The target is a Roadblock/LAMTOR2 domain-containing protein from Betaproteobacteria.

Target sequence: MTASRIAHSLQEMLDSTPGVTGCALVDGSSGLVWHRCGQETDNGEPLWEAAVDYWRLHGRLQHHFSSLGDLGAAVMYHRDGILAILPCLREPDLLVVCRADHQAVDWRLWQRRIAALAQDVRSML

Starting antibody Fv, with the heavy and light chains each numbered sequentially: VH: EVQLVESGGGLVKPGGSLKLSCAASGFTFDSSWLSWVRQSPEKRLEWVAEVNAGTGKKYYPDTLTGRFTISRDNAKNTLYLEMTSLRSEDTAMYYCASLPRKLEYWGQGTLVTVSA VL: DIVMTQSPSSLAVSVGEKVTMSCRSSQSLSYVGNKYNVVAWFQQKPGQSPKMLIYWASKRASGVPDRFTGSGSGTDFTLTISSVQAEDLAVYYCKQFLHDTTFGGGTKLEIK

Co-folded model of the target and the binder:
């Protein structure tokens, strides 16, 4: 298994998931992008790093939501698109951030594909 | 204990076919990446095929595309390499390899000899 | 394909001597910035299959003696054996796993 296989797996997740137009595997603590594929923002970089800030905000406020358990996904509906943030791996802290159209996206399927990606990353590390 | 045991090698004439097997144990096979690597008589190592056992996605170097087929049987924890249109340059020791937990494990190899 | 070039092709040393061998790649093997270098080193003793010694350029695999040290980054990598033992007679290979896997041609270590 090679590092390029992780990038290929992310691309396959994108290609096989209707409605998702771009995604990235991102370090949740630093915002460093490991891999990206699909449609990028107008300036490319800030969307993925900025999305990590939303996830960190929940971490800072977790005690207010402890009765709900851990955050499993953040799906934010904007006027012209969807931003979704899901955990991939805890150590290292990795997130999958994606951009989607207002089509029906099967977020449960997306989450299962992220779990498979996490296994590939663990095997490499 | 991780174990990989190859079998199915032998003497074959040019143009012939052969199917290699690799019996695996000691790790979770159906979530692993598995590969075949061959070593020529000149001791050069060459990757020849790879499969993700979970998804079934297969990869080959461009030079071998079309003659070799990797496959697996998750129920039997077994990896396969089907080789067709064999040539003398395919003579090599064929190793099964896996990377279940950072550590790459190799089997003992099975010898394939292609000779008229 | 990424070409991996090893040198020297062979060398002979006495027990207790320090050995250094080189592996060079045709393109950078840095991954996730400079956090990882996707190179592994393998030892193949006569009549045996290859055994992993080093992964991520510098991390020793479990059970590998401390005398084996991997180093380097980018395109230039080194395997060092600090005090060679008789059982270190082998061919040593480097491998990249950034893209479709390729191996170096090997360095044969002989004991005088």
């Amino acid at each position: 298994m090679t590092a390029s296989r992780i990038a290929h797996s992310l691309q396959e997740m994108l290609d096989s998931t209707p409605g998702v137009t771009g995604c990235a595997l991102v370090d949740g603590s630093s915002g460093l992008v490991w891999h990206r594929c699909g449609q990028e923002t107008d300036n490319g970089e800030p969307l993925w790093e900025a999305a990590v800030d939303y996830w960190r905000l929940h971490g800072r406020l977790q005690h207010h939501f402890s009765s709900l358990g851990d955050l499993g996904a953040a799906v934010m509906y904007h006027r012209d698109g969807i931003l979704a943030i899901l955990p991939c791996l805890r150590e290292p802290d990795l997130l999958v951030v994606c951009r989607a159209d207002h089509q029906a996206v099967d977020w449960r399927l997306w989450q299962r594909r992220i779990a498979a990606l996490a296994q590939d990353v663990r095997s490499m590390l | 204990e991780v174990q990989l045991v190859e079998s199915g090698g032998g003497l074959v004439k040019p143009g012939g076919s052969l199917k290699l097997s690799c019996a695996a144990s000691g790790f979770t096979f159906d979530s692993s990446w598995l590969s075949w690597v061959r070593q020529s008589p000149e001791k050069r190592l060459e990757w020849v095929a790879e499969v993700n056992a979970g998804t079934g996605k297969k990869y080959y170097p461009d030079t071998l595309t079309g003659r070799f087929t990797i496959s697996r049987d998750n129920a039997k924890n077994t990896l396969y390499l089907e080789m067709t249109s064999l040539r003398s340059e395919d003579t090599a020791m064929y190793y099964c390899a896996s990377l279940p937990r950072k550590l790459e494990y190799w089997g003992q190899g099975t010898l394939v000899t292609v000779s008229a | 394909d990424i070409v991996m070039t090893q040198s020297p092709s062979s060398l002979a040393v006495s027990v207790g001597e320090k050995v250094t061998m080189s592996c060079r790649s045709s393109q950078s093997l840095s991954y996730v910035g400079n956090k990882y270098n996707v190179v592994a080193w393998f030892q193949q003793k006569p009549g045996q299959s290859p055994k992993m010694l080093i992964y991520w350029a510098s991390k020793r695999a479990s059970g590998v003696p401390d005398r084996f040290t991997g180093s380097g980054s980018g395109t230039d990598f080194t395997l060092t054996i600090s005090s060679v033992q008789a059982e270190d007679l082998a061919v040593y290979y480097c491998k990249q796993f950034l893209h479709d896997t390729t191996f170096g041609g090997g360095t044969k270590l002989e004991i005088k």

Every structure and binding outcome here is a prediction from a modelled interface, not a measurement.

Would heavy Leu99→Gln, in CDR-H3, strengthen how the binder grips the target?

Prediction: Yes, it strengthens binding, and this variant becomes the working design. Leucine only grazes target Met1 and Ser123, and glutamine adds just a brush with Met124. More changes in CDR-H2, where heavy Asn52 and the backbone of Ala53 and Gly54 engage target Asp120, while heavy Trp33 loses its hydrogen bond to that residue. The benefit may therefore be indirect.

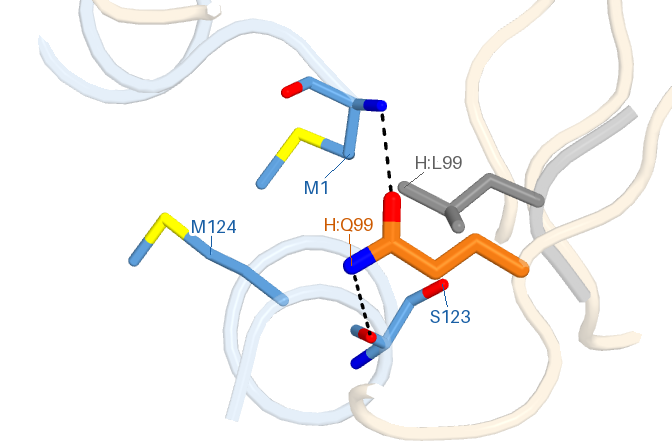
Heavy Leu99→Gln, with the old side chain gray, the new one orange, and target Met1, Ser123 and Met124 blue. In every panel, a dashed line is a polar contact in that particular model; the discussion ignores those that don't recur across predictions.

Would a variant with heavy Asn52→Ser, Pro100→Tyr and Lys102→Ala be preferred over the working design?

Prediction: Yes, it binds better, and all three are kept. Heavy Tyr100 rests against target Arg122, where proline merely skimmed Ser123, and heavy Arg101 gains backbone hydrogen bonds to both. Heavy Ala102 keeps lysine's backbone bond to target Ser123 but gives up contact with Leu125, while heavy Ser52 loses asparagine's hold on target Asp120. Closer backbone pairing in CDR-H3 may outweigh these losses, though no single substitution can take the credit.

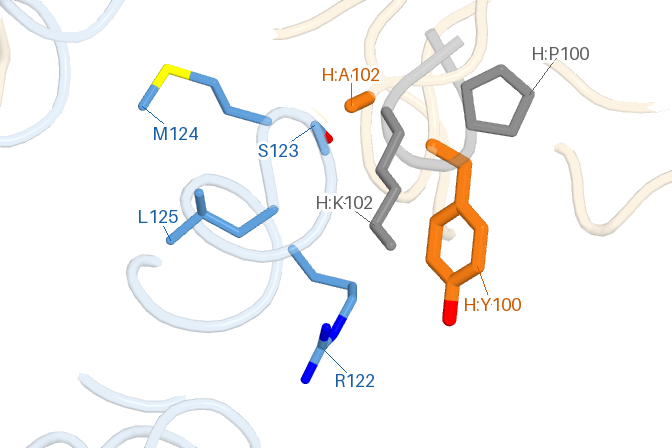
Heavy Lys102→Ala and Pro100→Tyr beside target Arg122, Ser123, Met124 and Leu125.

Does light Phe97→Asn, in CDR-L3, improve recognition of the target?

Prediction: No, recognition worsens, so phenylalanine stays. Its ring lies against target Thr2 and Met124, and its backbone bonds to Ala3. Asparagine contacts target Met1 and bonds to the Thr2 backbone instead, while light Trp56 loses a hydrogen bond to target Met124. A small amide seems a poor replacement for a ring spanning both ends of the target chain.

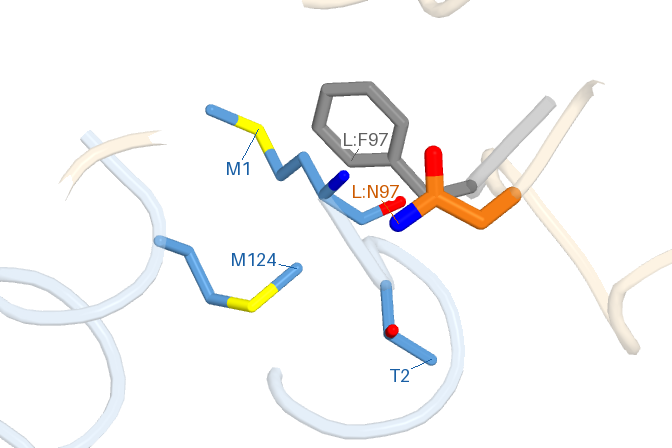
Light Phe97→Asn with target Met1, Thr2 and Met124.

Will light Val32→Trp, in CDR-L1, let the binder engage the target more strongly?

Prediction: No, less strongly, and valine stays. Valine sits against target Leu32 and Trp34. The larger indole trades target Leu32 for Leu125, and neighbouring light Tyr31 loses contact with target Trp34. Although this patch is hydrophobic, extra bulk may disturb how the loop lies on it.

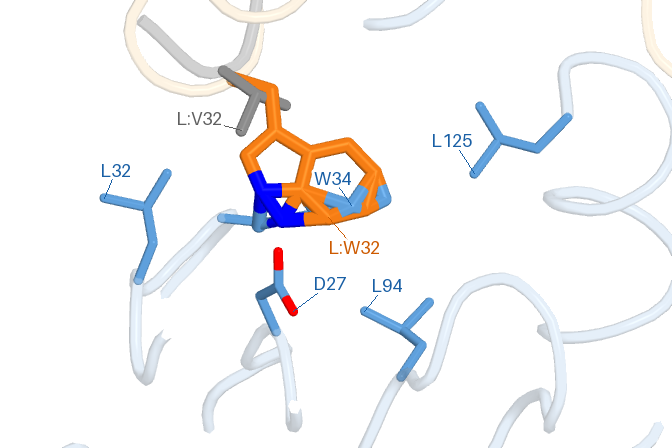
Light Val32→Trp among target Asp27, Leu32, Trp34, Leu94 and Leu125.

Does light Leu98→Tyr, in CDR-L3, give better affinity than the working design has?

Prediction: No, about equal affinity, so the substitution is not adopted. Both residues hydrogen-bond to target Ala3 and Ser4 through their own backbone, which probably explains why the side chain matters little. New hydrogen bonds elsewhere, including light His99 to target Ser4, bring no clear advantage.

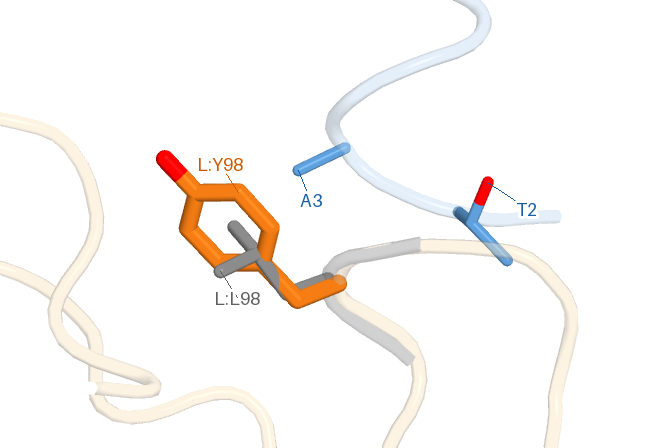
Light Leu98→Tyr near target Thr2 and Ala3.

Would light Asp100→Asn, also in CDR-L3, tighten the binder's grip?

Prediction: No, binding stays roughly where it was, and aspartate remains. Its salt bridge with target Arg5 becomes a hydrogen bond from the similarly shaped amide. A neutral partner appears sufficient, perhaps because heavy Glu50 also offers that arginine a negative charge.

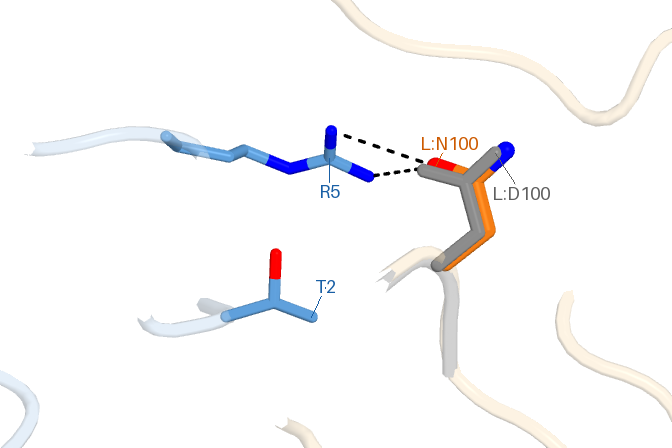
Light Asp100→Asn with target Thr2 and Arg5.

Would the light Val32→Tyr variant be preferred for engaging the target?

Prediction: No, the working design binds far better and is retained. Tyrosine keeps valine's contacts with target Leu32 and Trp34 and adds Val33, so the contacts do not explain the drop. Both aromatics tried here fare badly, suggesting limited room, but size cannot be everything, since the larger tryptophan costs less.

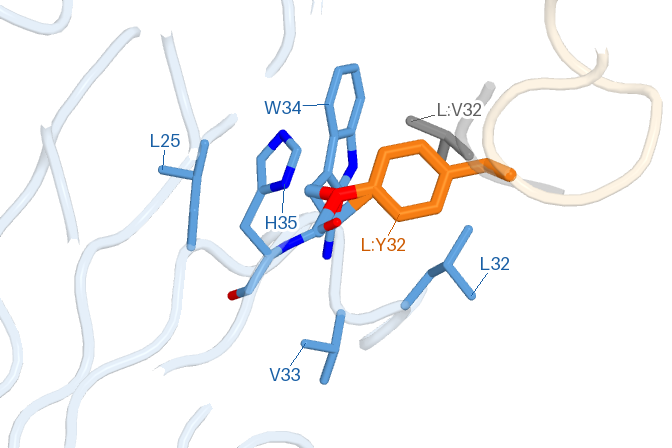
Light Val32→Tyr among target Leu25, Leu32, Val33, Trp34 and His35.

Do heavy Gly54→Ala and light Val32→Gly together improve recognition?

Prediction: Yes, recognition improves, and both join the working design. Heavy Gly54 offered a backbone hydrogen bond to target Asp120, whereas alanine settles against Ala116 and Gln119 on the same helix. Heavy Ser52 also gains a hydrogen bond to target Asp120. Light Gly32 hardly reaches target Leu32 and Trp34, which valine leaned on. The added methyl could fill a gap, or glycine could let CDR-L1 relax; this trial cannot separate the two.

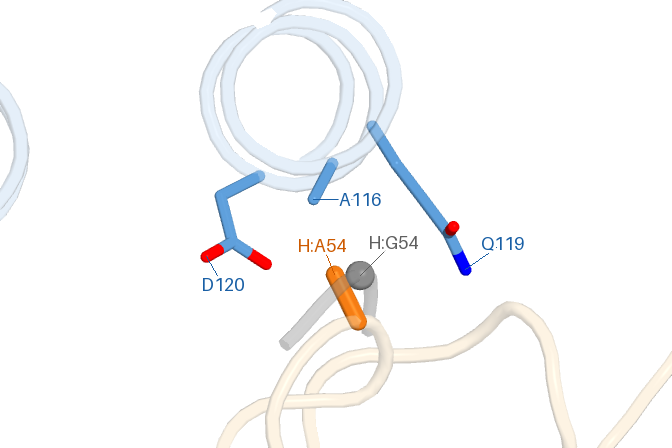
Heavy Gly54→Ala beside target Ala116, Gln119 and Asp120.

Will light Lys35→Leu, in CDR-L1, make the binder engage more strongly?

Prediction: No, less strongly, so lysine is kept. It forms a salt bridge with target Asp27, while leucine makes only glancing contact with Asp27 and Trp34. Losing the charge pair is the likely cost, and gains elsewhere, such as a hydrogen bond from heavy Trp33 to target Asp120, do not repay it.

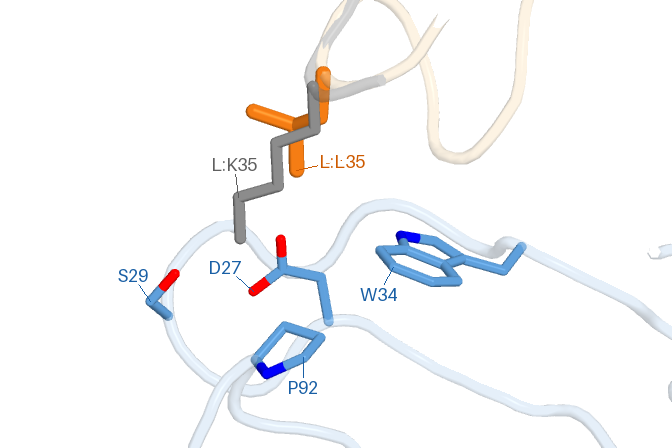
Light Lys35→Leu with target Asp27, Ser29, Trp34 and Pro92.

Do heavy Tyr100→Pro and light Gly32→Val, both returns to starting residues, give better affinity?

Prediction: No, poorer affinity, and neither is kept. Proline gives up tyrosine's contact with target Arg122, and heavy Arg101 loses its backbone bond there, perhaps because proline constrains the loop. Valine regains target Leu32 and Trp34, yet across the interface heavy Ser52 lets go of target Asp120. Either reversion, or both, could be responsible.

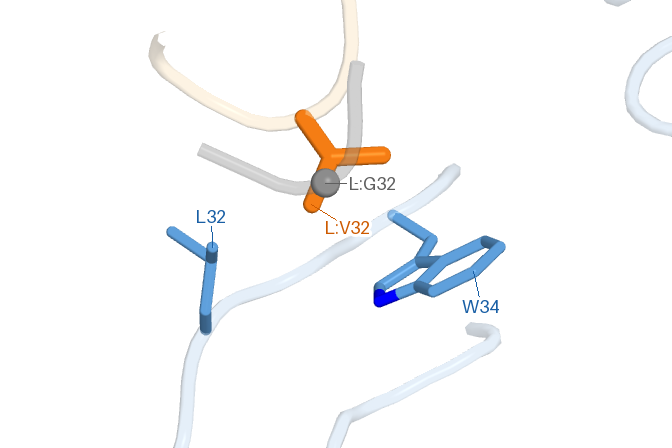
Light Gly32→Val beside target Leu32 and Trp34.

Would light Phe97→Asn strengthen the grip of the present working design?

Prediction: No, it weakens the grip greatly, and phenylalanine stays. The contact with target Met124 and the backbone bond to Ala3 give way to hydrogen bonds with Thr2. Heavy Trp33 and Glu50 also lose their contacts with target Met1. With the same substitution unfavorable in two backgrounds, the ring probably helps seat the target's N-terminus.

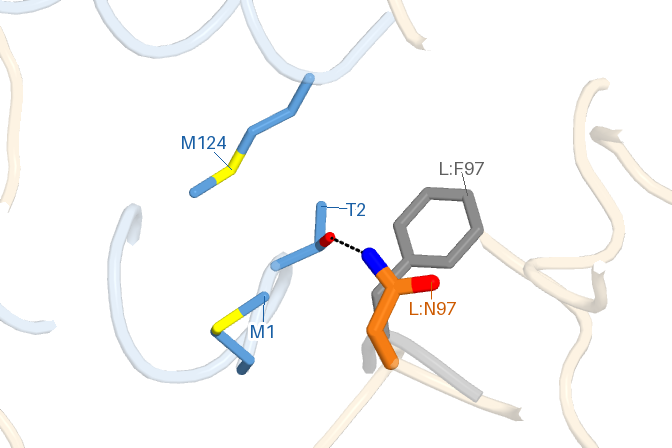
Light Phe97→Asn near target Met1, Thr2 and Met124.

Would a variant with heavy Ala53→Val and light Leu98→Gln be preferred over the working design?

Prediction: Yes, it binds better, and both carry forward. Heavy Ala53 only skirted target Gln119 and Asp120, while branched valine nestles against Gln119 and bonds to Asp120 through its backbone. Light Gln98 keeps leucine's backbone bonds to target Ala3 and Ser4. Elsewhere, heavy Arg101 gains a salt bridge with target Glu91, and light Tyr31 reaches target Ile6. Valine shows the clearer local change, but it is not tested alone.

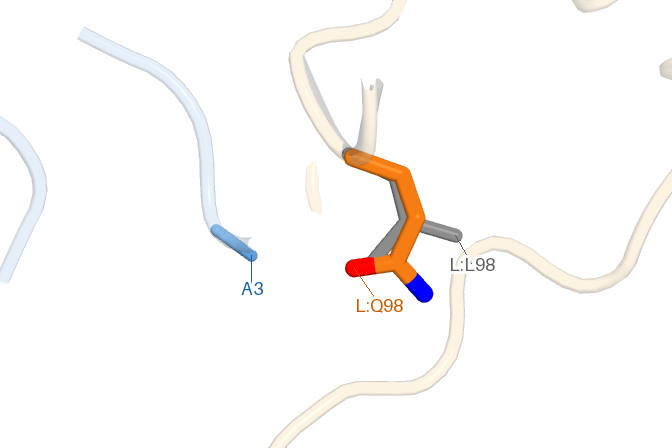
Light Leu98→Gln beside target Ala3.

Do heavy Trp33→Phe, in CDR-H1, and heavy Ser52→Leu improve recognition?

Prediction: No, recognition is essentially unaffected, and neither is adopted. Tryptophan touches target Met1, Arg5, Asp120 and Ser123, while the smaller phenylalanine keeps only Met1 and Ser123. Leucine drops serine's hydrogen bond to target Asp120 but lies against Met1, Arg5 and Asp120. One side chain seems to cover the surface the other vacates.

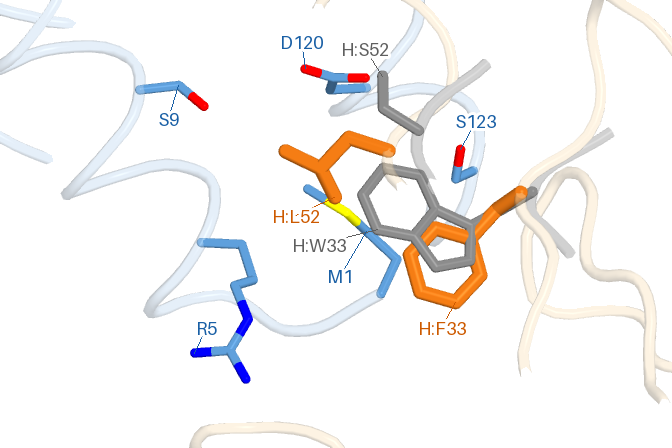
Heavy Trp33→Phe and Ser52→Leu among target Met1, Arg5, Ser9, Asp120 and Ser123.

Will light Gly32→Glu let the binder engage the target more strongly?

Prediction: No, far less strongly, so glycine remains. Where glycine makes little contact, glutamate presses on target Asp27, Leu32 and Trp34 and hydrogen-bonds to Ser30. This brings its carboxylate close to that of target Asp27. Repulsion probably compounds the difficulty that larger side chains seem to have here.

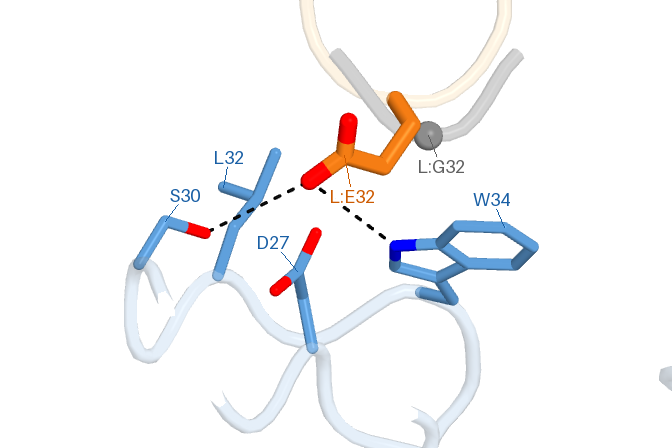
Light Gly32→Glu with target Asp27, Ser30, Leu32 and Trp34.

Do light Tyr36→Asp, in CDR-L1, and light His99→Phe, in CDR-L3, give better affinity?

Prediction: No, far poorer affinity, and both are set aside. Tyrosine rests on target Trp34 and Leu125, whereas the short, charged aspartate finds no lasting partner. Phenylalanine touches target Ser4 just as histidine does. The salt bridge from heavy Arg101 to target Glu91 also disappears. Uncovering the hydrophobic patch is the likelier cause, though the pairing leaves that uncertain.

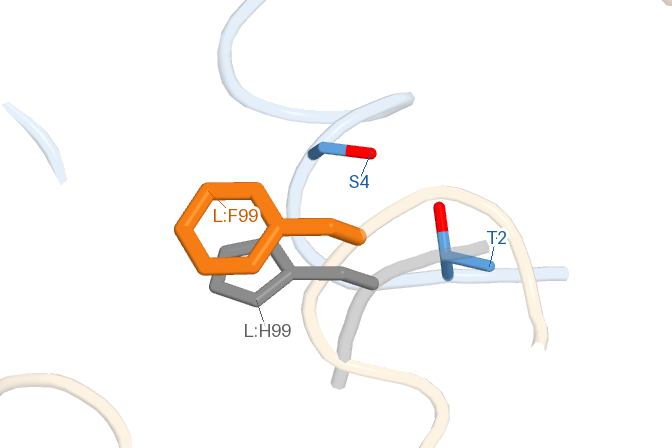
Light His99→Phe near target Thr2 and Ser4.

Would heavy Gln99→Thr and light Tyr36→Ile strengthen the binder's grip?

Prediction: No, they weaken it, and the working design stands. By now heavy Gln99 hydrogen-bonds to the backbone of target Met1 and lies against Ser123, while the shorter threonine just brushes Ser123. Isoleucine is hydrophobic but scarcely meets target Trp34 and Leu125, which tyrosine covers. Both positions appear to need reach, although their separate costs are unknown.

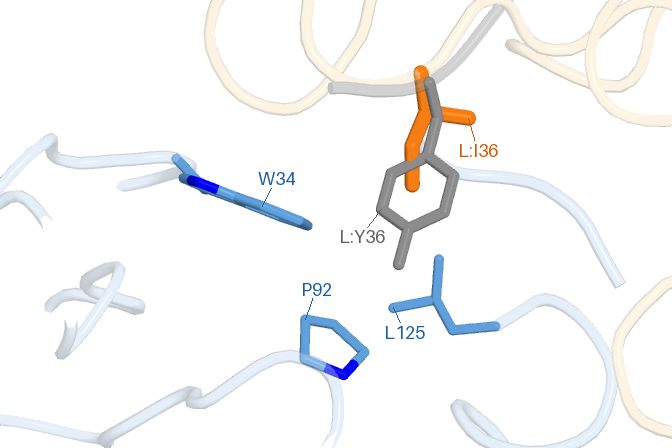
Light Tyr36→Ile with target Trp34, Pro92 and Leu125.

Would a variant with light Gly32→Val and Gln98→Leu be preferred for engaging the target?

Prediction: No, the working design binds better and is retained. Valine restores contact with target Leu32 and Trp34, and leucine keeps the backbone bonds to Ala3 and Ser4, adding another to Ser4. However, heavy Ser52 loses target Asp120 and light Tyr31 loses target Ile6. Both trials that restore valine fare worse, which hints that glycine is preferable, but each includes a second substitution.

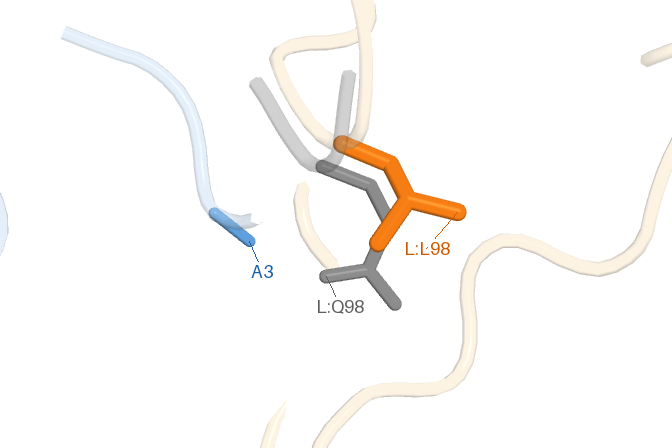
Light Gln98→Leu beside target Ala3.

The best design overall is predicted to bind far better than the start, with a confidently modelled interface. It carries heavy Asn52→Ser, Ala53→Val, Gly54→Ala, Leu99→Gln, Pro100→Tyr and Lys102→Ala, together with light Val32→Gly and Leu98→Gln.

Its sequence is: VH: EVQLVESGGGLVKPGGSLKLSCAASGFTFDSSWLSWVRQSPEKRLEWVAEVSVATGKKYYPDTLTGRFTISRDNAKNTLYLEMTSLRSEDTAMYYCASQYRALEYWGQGTLVTVSA VL: DIVMTQSPSSLAVSVGEKVTMSCRSSQSLSYGGNKYNVVAWFQQKPGQSPKMLIYWASKRASGVPDRFTGSGSGTDFTLTISSVQAEDLAVYYCKQFQHDTTFGGGTKLEIK

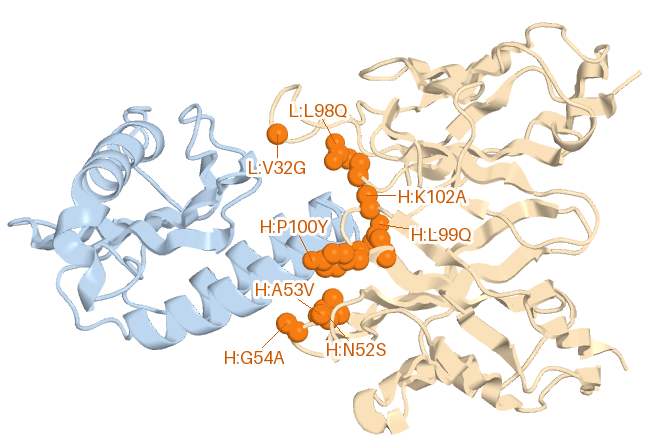
The whole final complex, with the target pale blue, the binder pale orange, and side chains that differ from the start as orange spheres.

What does this target want from a binder? The predictions favor holding both ends of its chain together. At the N-terminus, that means the ring of light Phe97 across target Thr2 and Met124, and backbone bonds from light position 98, which accepts varied side chains. Target Arg5 is met by heavy Glu50 and by either aspartate or asparagine at light position 100. Heavy Gln99 supplies a long polar link between target Met1 and Ser123, beside the broad face of heavy Trp33.

Along the target's C-terminal helix, the favored design uses compact residues at heavy positions 52 to 54 around target Gln119 and Asp120. Heavy Tyr100 lies against target Arg122, and heavy Arg101 and Ala102 pair backbone to backbone with the target. These choices arrive in combinations, so their individual worth is less certain.

Around target Trp34, the predictions favor aromatic cover from light Tyr31 and Tyr36, a positive charge at light position 35 facing target Asp27, and probably glycine at light position 32. They disfavor aromatic bulk or negative charge at light position 32, asparagine in place of light Phe97, loss of the light Lys35 charge and, less certainly, smaller side chains at light position 36.